A glutamate sits in a short loop between two strands of this target, a HicB family antitoxin from Desulfofustis sp. PB-SRB1. The starting antibody fragment meets it with both variable domains, VH and VL.

Target sequence: MERFINIHVEKLPEGVYLATSDDVPGLVAQGRTVTETMEIARDVARKLLEAQAERRTSPSLQIVGDAFDCALVVGG

Starting design: VH: QVQLQQSGTELVMPGASVKMSCKASGYTFTNVYMHWVKQRPGQGLEWIGSINLESGKTSHNEKFKGKATLTVDESSSTAYMQLSSLTSEDSAVYFCSRTDDLKVWMAYWGQGTSVTVSS VL: DIVLTQSPAILSVSPGERVSFSCRASQNIRVILHWYQQRTNESPRLIIKYASKLESGIPSRFSGSGSGTDFTLSINSVESEDIADYYCQQFKSLPKTFGGGTKLELK

Co-folded model of the target and the binder:
């Protein structure tokens, strides 16, 4: 079942992009671009949510519905 | 494995300058920073500044602008810090510390260079 | 500048006790806070990164928690080798800043 999480992405003074999330405690992902960082964040989030489900500590997250709007980061 | 070797103890006169080195060994990634940290006896750790080991771009704690000059010799993988116009307040141990590629923590630390400014 | 306030300044404990170190940031730094251990006459050593992630090679008795402005480092059963100064550091903004440190000593 797919769920939404919110992530915070910021560029640090060292030029690294960092993703964190209030919805998924412990989520930290780093990358050279926003796109790379978001892909890593997705993979890290999946693993963390799987671990939380095993411990029965899963947060309450919004389930993806039949229709929604979203922003997409593209580069080029 | 990354290792940082710092230059030896410095005993110097007030008003002089000192230049210390921090040589990195092991493999090096791009976009890596060398940080410099001051520690006086009885005081904590204080960030002086950083230098990008590839580009030579620096950032300084405003407190140390004009006091500390950071340079790098990329060919020898050696970073340098020069302290100018030394006073007794500059007597401290100075550490270099390096990040890994894309990492934003001080993973590797040198052994420290002790600077004593005679009174 | 982001100020990190560590408390207490000194922790005196017996071996085997659980201890906690407090670090409070003057503004929200999310989880971009690291913990270092410094034994007498040694260089600092990274022990916790991103508030809660244990560095490779650090004993599992160490743990970290917190986000935003309030952070905690814990040792669940203190050993003699843990006698050291402990510093938090924020890496979110320039200048990078450290807390004032907490000294851990044995009774």
């Amino acid at each position: 079942m797919e769920r939404f999480i919110n992530i915070h992405v910021e560029k640090l003074p060292e030029g690294v992009y960092l993703a964190t999330s209030d919805d998924v405690p412990g989520l930290v992902a780093q990358g050279r671009t926003v796109t790379e960082t978001m892909e890593i964040a997705r993979d890290v989030a999946r693993k963390l949510l799987e671990a939380q489900a095993e411990r029965r500590t899963s947060p309450s997250l919004q389930i993806v519905g039949d229709a929604f709007d979203c922003a997409l980061v593209v580069g080029g | 494995q990354v290792q940082l070797q710092q230059s030896g103890t410095e005993l110097v006169m007030p008003g002089a300058s000192v230049k210390m080195s921090c040589k990195a060994s092991g493999y090096t990634f791009t976009n890596v920073y060398m940080h410099w940290v001051k520690q006086r006896p009885g005081q904590g750790l204080e960030w002086i500044g950083s230098i990008n080991l590839e580009s030579g771009k620096t950032s300084h704690n405003e407190k140390f602008k004009g006091k500390a000059t950071l340079t790098v010799d990329e060919s020898s993988s050696t970073a340098y810090m020069q302290l100018s116009s030394l006073t007794s307040e500059d007597s401290a141990v100075y550490f270099c510390s390096r990040t890994d590629d894309l990492k934003v923590w001080m993973a590797y630390w040198g052994q420290g260079t002790s600077v004593t400014v005679s009174s | 500048d982001i100020v990190l306030t560590q408390s207490p300044a000194i922790l005196s404990v017996s071996p085997g006790e659980r201890v906690s170190f407090s670090c409070r940031a003057s503004q929200n730094i999310r989880v971009i806070l690291h913990w270092y251990q410094q034994r007498t006459n040694e260089s600092p050593r990274l022990i916790i990164k991103y508030a809660s992630k244990l560095e490779s090679g650090i004993p599992s008795r160490f743990s970290g928690s917190g986000s935003g402005t309030d952070f905690t480092l814990s040792i669940n059963s203190v050993e003699s080798e843990d006698i050291a100064d402990y510093y938090c550091q924020q890496f979110k903004s320039l200048p990078k800043t450290f807390g004032g440190g907490t000294k851990l000593e044995l009774k």

The structures and binding effects here are all computed, and only experiments could confirm them. Numbering is sequential along each chain, and residues without a VH or VL label belong to the target. The glutamate is Glu14, beside Pro13, and the nearby strands carry His8, Glu10, Leu12, Val16, Leu18, Thr20 and Gln30.

What happens on changing VH leucine 102 to tryptophan, VL isoleucine 32 to tyrosine and VL lysine 96 to serine? In CDR-H3, the leucine rests against Val16 and Arg32. The isoleucine, in CDR-L1, covers Leu18, and the lysine, in CDR-L3, forms a salt bridge with Glu14.

Result: The variant is far less likely to bind, by the model, and has no reliable pose. Crowding by the rings or loss of the salt bridge could be responsible.

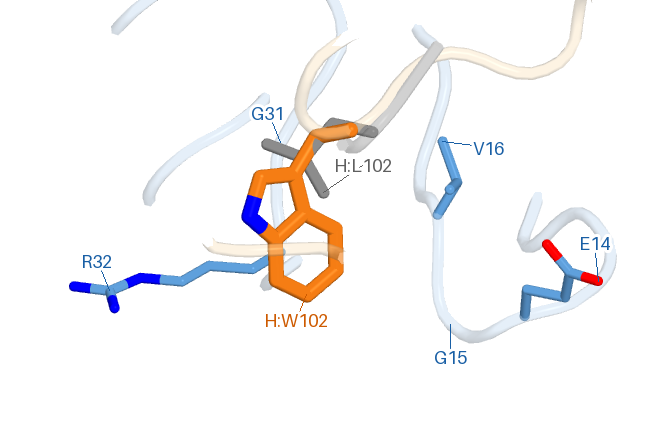
VH leucine 102 to tryptophan near Val16 and Arg32, with the old side chain gray, the new one orange and target residues blue. Only one of the repeated predictions is pictured each time, with dashes for its possible hydrogen bonds; a bond that most other predictions lack is treated as absent in the text.

How about VL arginine 30 to serine, valine 31 to threonine and leucine 94 to phenylalanine? The arginine touches His8, hydrogen-bonds to Thr20 and pairs with Asp22. The valine meets Thr20, and the leucine Pro13.

Result: The predicted effect is strongly negative. No dependable pose emerges, so the cause stays open.

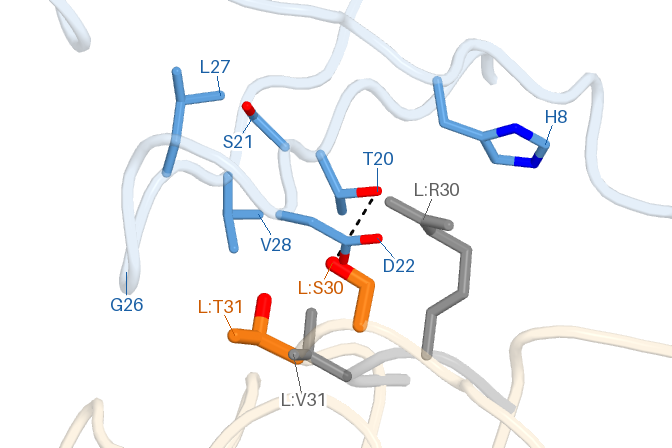
VL arginine 30 to serine and valine 31 to threonine, near His8, Thr20 and Asp22.

What follows from VH histidine 35 to lysine with VL isoleucine 32 to methionine? The histidine only grazes Glu14, while the isoleucine lies on Leu18.

Result: This pair comes out far behind in the prediction. Yet the lysine bridges to Glu14, the methionine reaches Glu10 and Leu18, and VL Phe91 gains Leu12 and Leu18. These added contacts do not explain the decline.

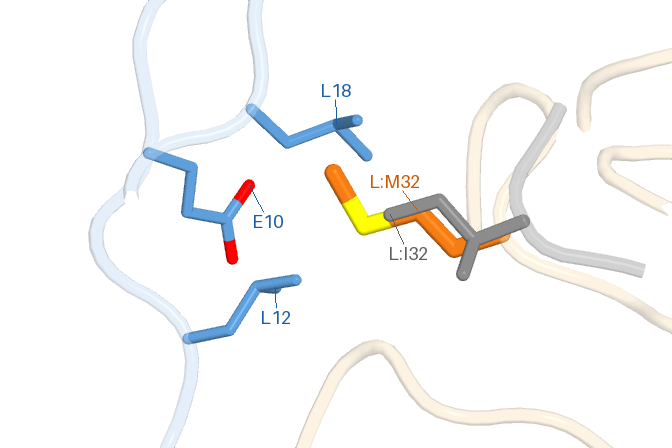
VL isoleucine 32 to methionine, with Glu10, Leu12 and Leu18.

What about VH asparagine 31 to aspartate, VL phenylalanine 91 to leucine and VL leucine 94 to tyrosine? The asparagine hydrogen-bonds to the Glu14 backbone, the phenylalanine leans on Glu14, and the leucine on Pro13.

Result: Predicted binding is about unchanged. The aspartate has no lasting contact and the new leucine only brushes the target, but the tyrosine covers Pro13 and Glu14 and hydrogen-bonds to the latter. Gains and losses may cancel.

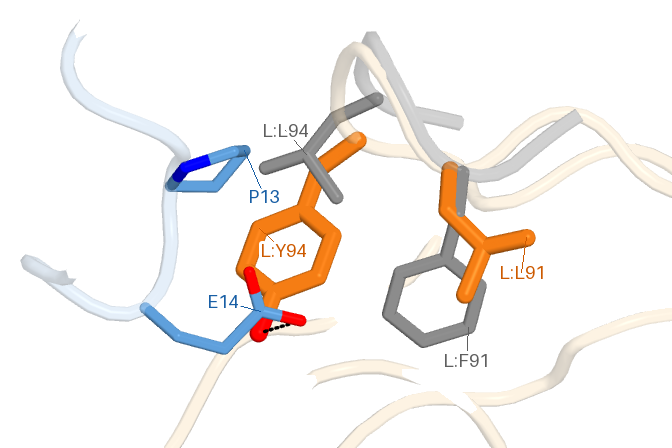
VL leucine 94 to tyrosine and phenylalanine 91 to leucine, beside Pro13 and Glu14.

How does the design respond to VL arginine 30 to tyrosine and lysine 92 to methionine? These residues form salt bridges with Asp22 and Glu10, respectively.

Result: The replacements are predicted to impair binding. The tyrosine packs and hydrogen-bonds at His8 but lets go of Thr20 and Asp22. Methionine touches Glu10 without offering it a positive charge, one plausible cost.

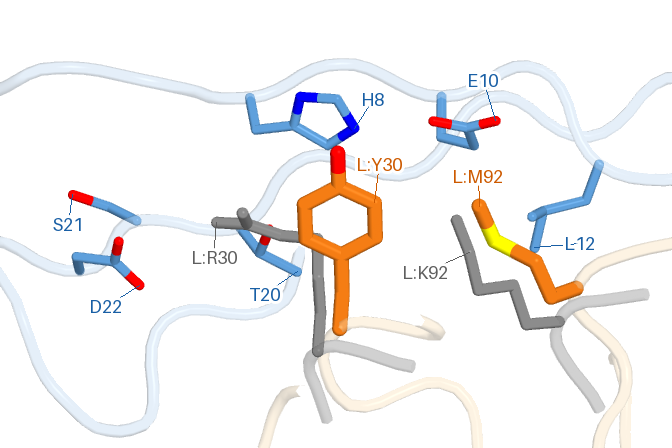
VL arginine 30 to tyrosine and lysine 92 to methionine, near His8, Glu10, Thr20 and Asp22.

What do VH phenylalanine 29 to serine and asparagine 31 to aspartate do? Both sit in CDR-H1, where only the asparagine holds the target, through the Glu14 backbone.

Result: The variant comes out ahead in the prediction and becomes the best design so far, with both replacements carried forward. Neither new residue keeps a steady contact, and VH Asp101 and Leu102 lose Arg32. The contacts offer no explanation, though the loop may settle differently.

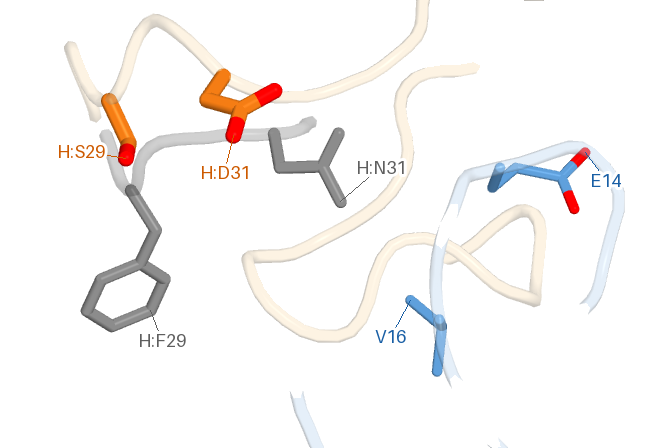
VH asparagine 31 to aspartate and phenylalanine 29 to serine, with Glu14 and Val16.

Where do VH tyrosine 33 to phenylalanine and aspartate 101 to leucine lead? The tyrosine lies against Glu14, and the aspartate now has no regular partner.

Result: The predicted effect is negative. Phenylalanine keeps the Glu14 contact, while leucine just skims Arg32. Trading an acid for a hydrophobic group near an arginine may be unfavorable.

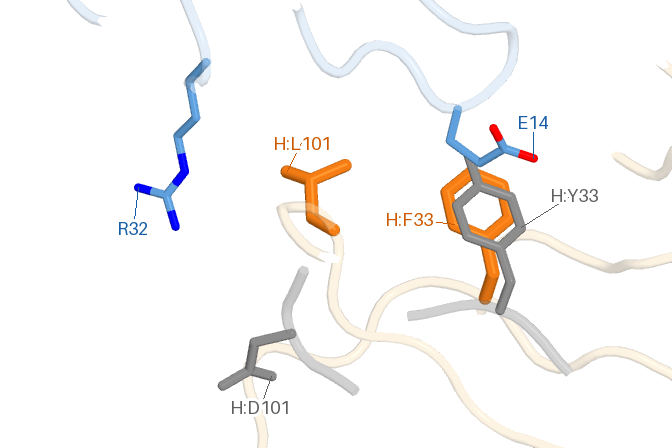
VH tyrosine 33 to phenylalanine and aspartate 101 to leucine, near Glu14 and Arg32.

And VH serine 55 to threonine, in CDR-H2, with VH aspartate 101 to leucine? Neither existing residue touches the target consistently.

Result: By the model, this variant is less likely to bind. The threonine makes no steady contact, and the leucine again grazes Arg32. Suspicion falls on the leucine, which both trials share.

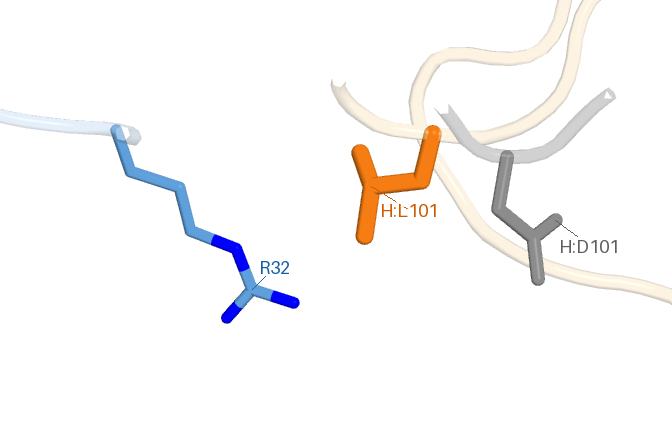
VH aspartate 101 to leucine, beside Arg32.

What comes of VH leucine 53 to arginine, VH valine 104 to proline and VL leucine 94 to aspartate? The VH leucine has no steady partner, the valine meets Leu12, and the VL leucine meets Pro13.

Result: The trio falls behind in the prediction. The Leu12 and Pro13 contacts survive, but the aspartate sits close to Glu14, where like charges probably repel. Proline could also constrain CDR-H3.

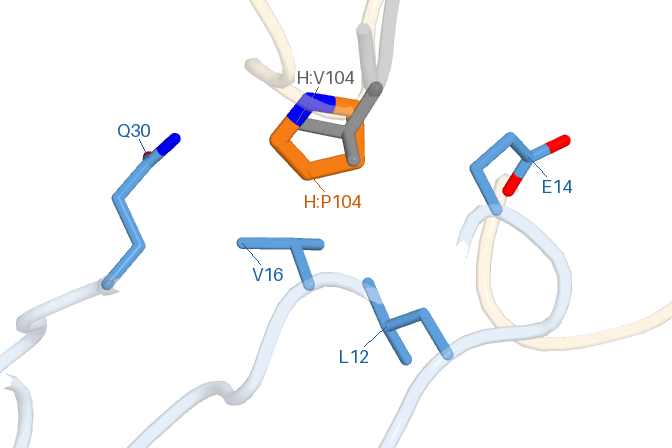
VH valine 104 to proline, with Leu12, Glu14, Val16 and Gln30.

How do VL valine 31 to leucine and lysine 92 to glutamine fare? The valine lightly touches Thr20 and Val28, and the lysine pairs with Glu10.

Result: They are predicted to impair binding severely. Leucine packs more fully on both residues, glutamine hydrogen-bonds to Glu10, and VL Arg30 swaps Asp22 for Glu10. As with methionine, a neutral side chain seems a poor substitute for this lysine, although the larger leucine may contribute.

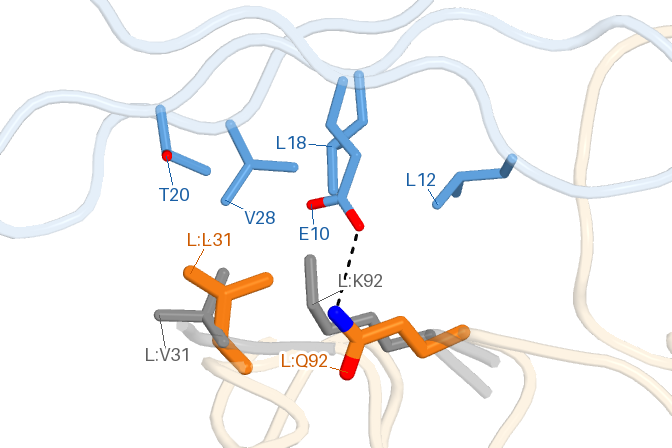
VL lysine 92 to glutamine and valine 31 to leucine, near Glu10, Thr20 and Val28.

What if the replacements are VH tyrosine 33 to phenylalanine, VL isoleucine 32 to glutamate and VL tyrosine 50 to arginine? The VH tyrosine meets Glu14 and the isoleucine Leu18. The VL tyrosine, in CDR-L2, covers Leu18 and Val28 and hydrogen-bonds to Gln30.

Result: Binding becomes much less likely, by the model, with no trustworthy pose. Two charges facing a hydrophobic patch are the probable trouble.

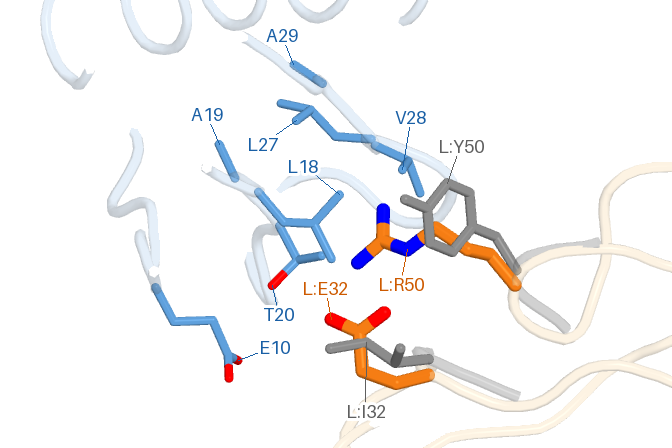
VL tyrosine 50 to arginine and isoleucine 32 to glutamate, laid onto the earlier design's pose near Glu10, Leu18 and Val28.

What is the effect of VH tyrosine 33 to arginine and lysine 103 to arginine? The tyrosine rests on Glu14, and the lysine skims Glu14 and Val16.

Result: The predicted effect is negative. VH Arg33 forms a salt bridge with Glu14, and VH Ser50 and Ser59 add hydrogen bonds to it, but VH Val104 loses Leu12. That hydrophobic contact may be worth more than the polar gains.

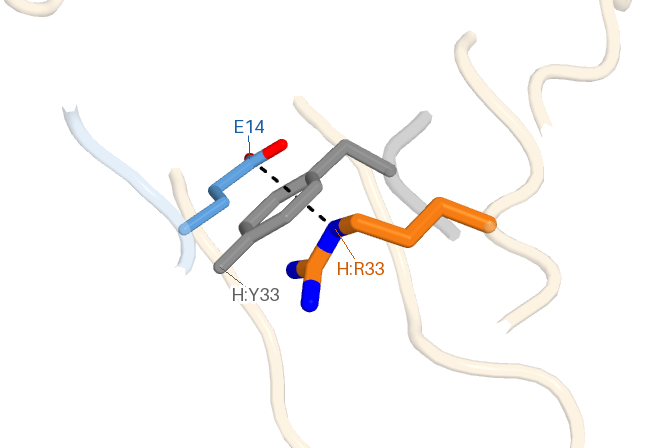
VH tyrosine 33 to arginine, beside Glu14.

What changes with VH tyrosine 33 to phenylalanine, VL arginine 30 to asparagine and VL lysine 53 to glutamine? The tyrosine contacts Glu14, the arginine spans His8, Thr20 and Asp22, and the lysine hydrogen-bonds to the Gly26 backbone.

Result: The set is predicted to improve binding, and all three replacements join the best design so far. Phenylalanine stays on Glu14, glutamine brushes Val28, and VL Ile32 gains Leu12. Asparagine hydrogen-bonds to Glu10 and Thr20, so its short amide may suit these strands better than a long arginine.

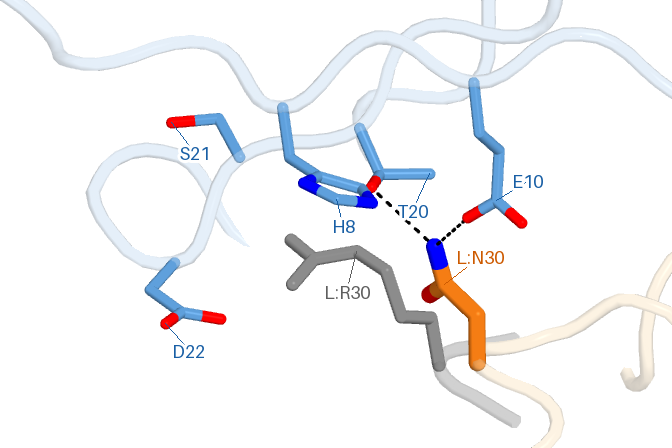
VL arginine 30 to asparagine, with His8, Glu10, Thr20 and Asp22.

What happens with VH valine 104 to proline and VL asparagine 30 to arginine? The valine touches Leu12, and the asparagine links Glu10 and Thr20.

Result: The pair comes out far behind in the prediction. Arginine recovers His8 and Asp22 but gives up Glu10. Proline contacts Leu12 and Val16, and VH regains Arg32, yet the backbone of VH Leu102 loses its hydrogen bond to Gln30. A reshaped CDR-H3 may be part of the cost.

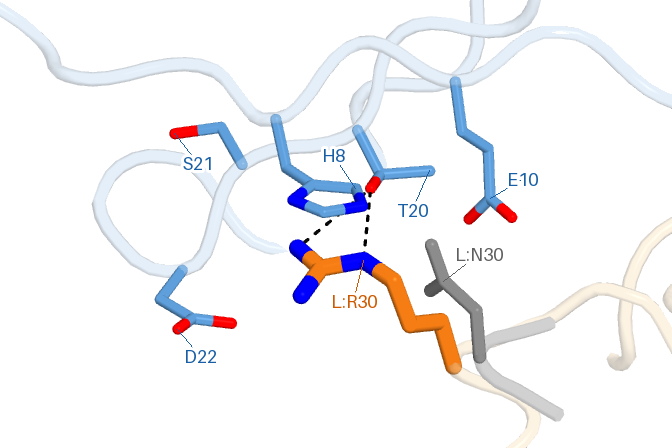
VL asparagine 30 to arginine, near His8, Glu10, Thr20 and Asp22.

And VH aspartate 101 to leucine with VL asparagine 30 to arginine? The aspartate has no steady contact, while the asparagine holds Glu10 and Thr20.

Result: This combination is predicted to impair binding. Leucine packs against Val16 and Arg32 and arginine returns to Asp22, but VL Ile32 loses Leu12. That loss may matter, though neither replacement is tested alone.

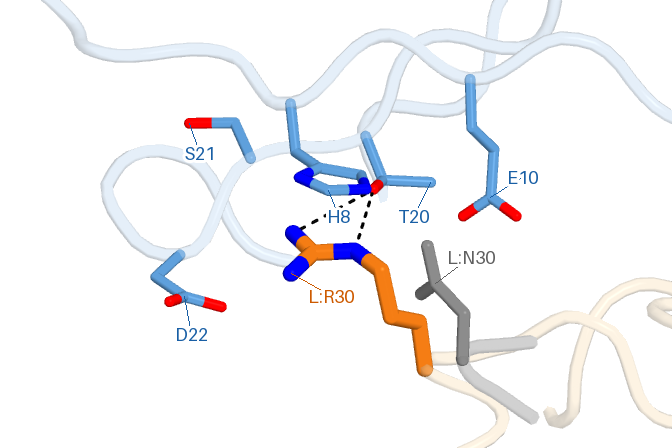
VL asparagine 30 to arginine, shown with His8, Glu10, Thr20 and Asp22.

The best design overall carries VH Ser29, Asp31 and Phe33 with VL Asn30 and Gln53. It is predicted to bind better than the start, with moderate confidence in its modelled interface.

Final design: VH: QVQLQQSGTELVMPGASVKMSCKASGYTSTDVFMHWVKQRPGQGLEWIGSINLESGKTSHNEKFKGKATLTVDESSSTAYMQLSSLTSEDSAVYFCSRTDDLKVWMAYWGQGTSVTVSS VL: DIVLTQSPAILSVSPGERVSFSCRASQNINVILHWYQQRTNESPRLIIKYASQLESGIPSRFSGSGSGTDFTLSINSVESEDIADYYCQQFKSLPKTFGGGTKLELK

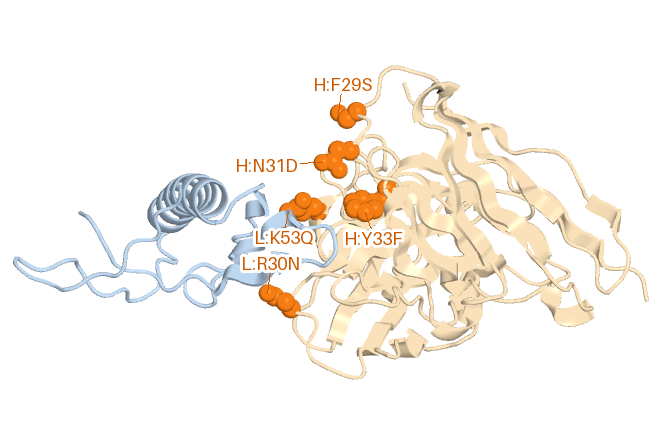
The final complex, with the target pale blue, the binder pale orange and side chains that differ from the start as orange spheres.

For this target, the predictions favor hydrophobic cover over Leu12, Leu18 and Val28, supplied by VH Val104, VL Ile32 and VL Tyr50. Gln30 takes hydrogen bonds from that tyrosine and the VH Leu102 backbone. The two glutamates each pair with a lysine, Glu10 with VL Lys92 and Glu14 with VL Lys96. Rings at VH 33 and VL 91 pack against Glu14, VL Leu94 covers Pro13, and a short amide at VL 30 links Glu10 to Thr20.

The predictions disfavor charges against the hydrophobic patch, an acid at VL 94, a neutral residue at VL 92, leucine at VH 101 and proline at VH 104, although each appears only alongside other replacements. Extra salt bridges to Glu14 bring no predicted gain in the combinations tried, and the best design does without those to Asp22 and Arg32.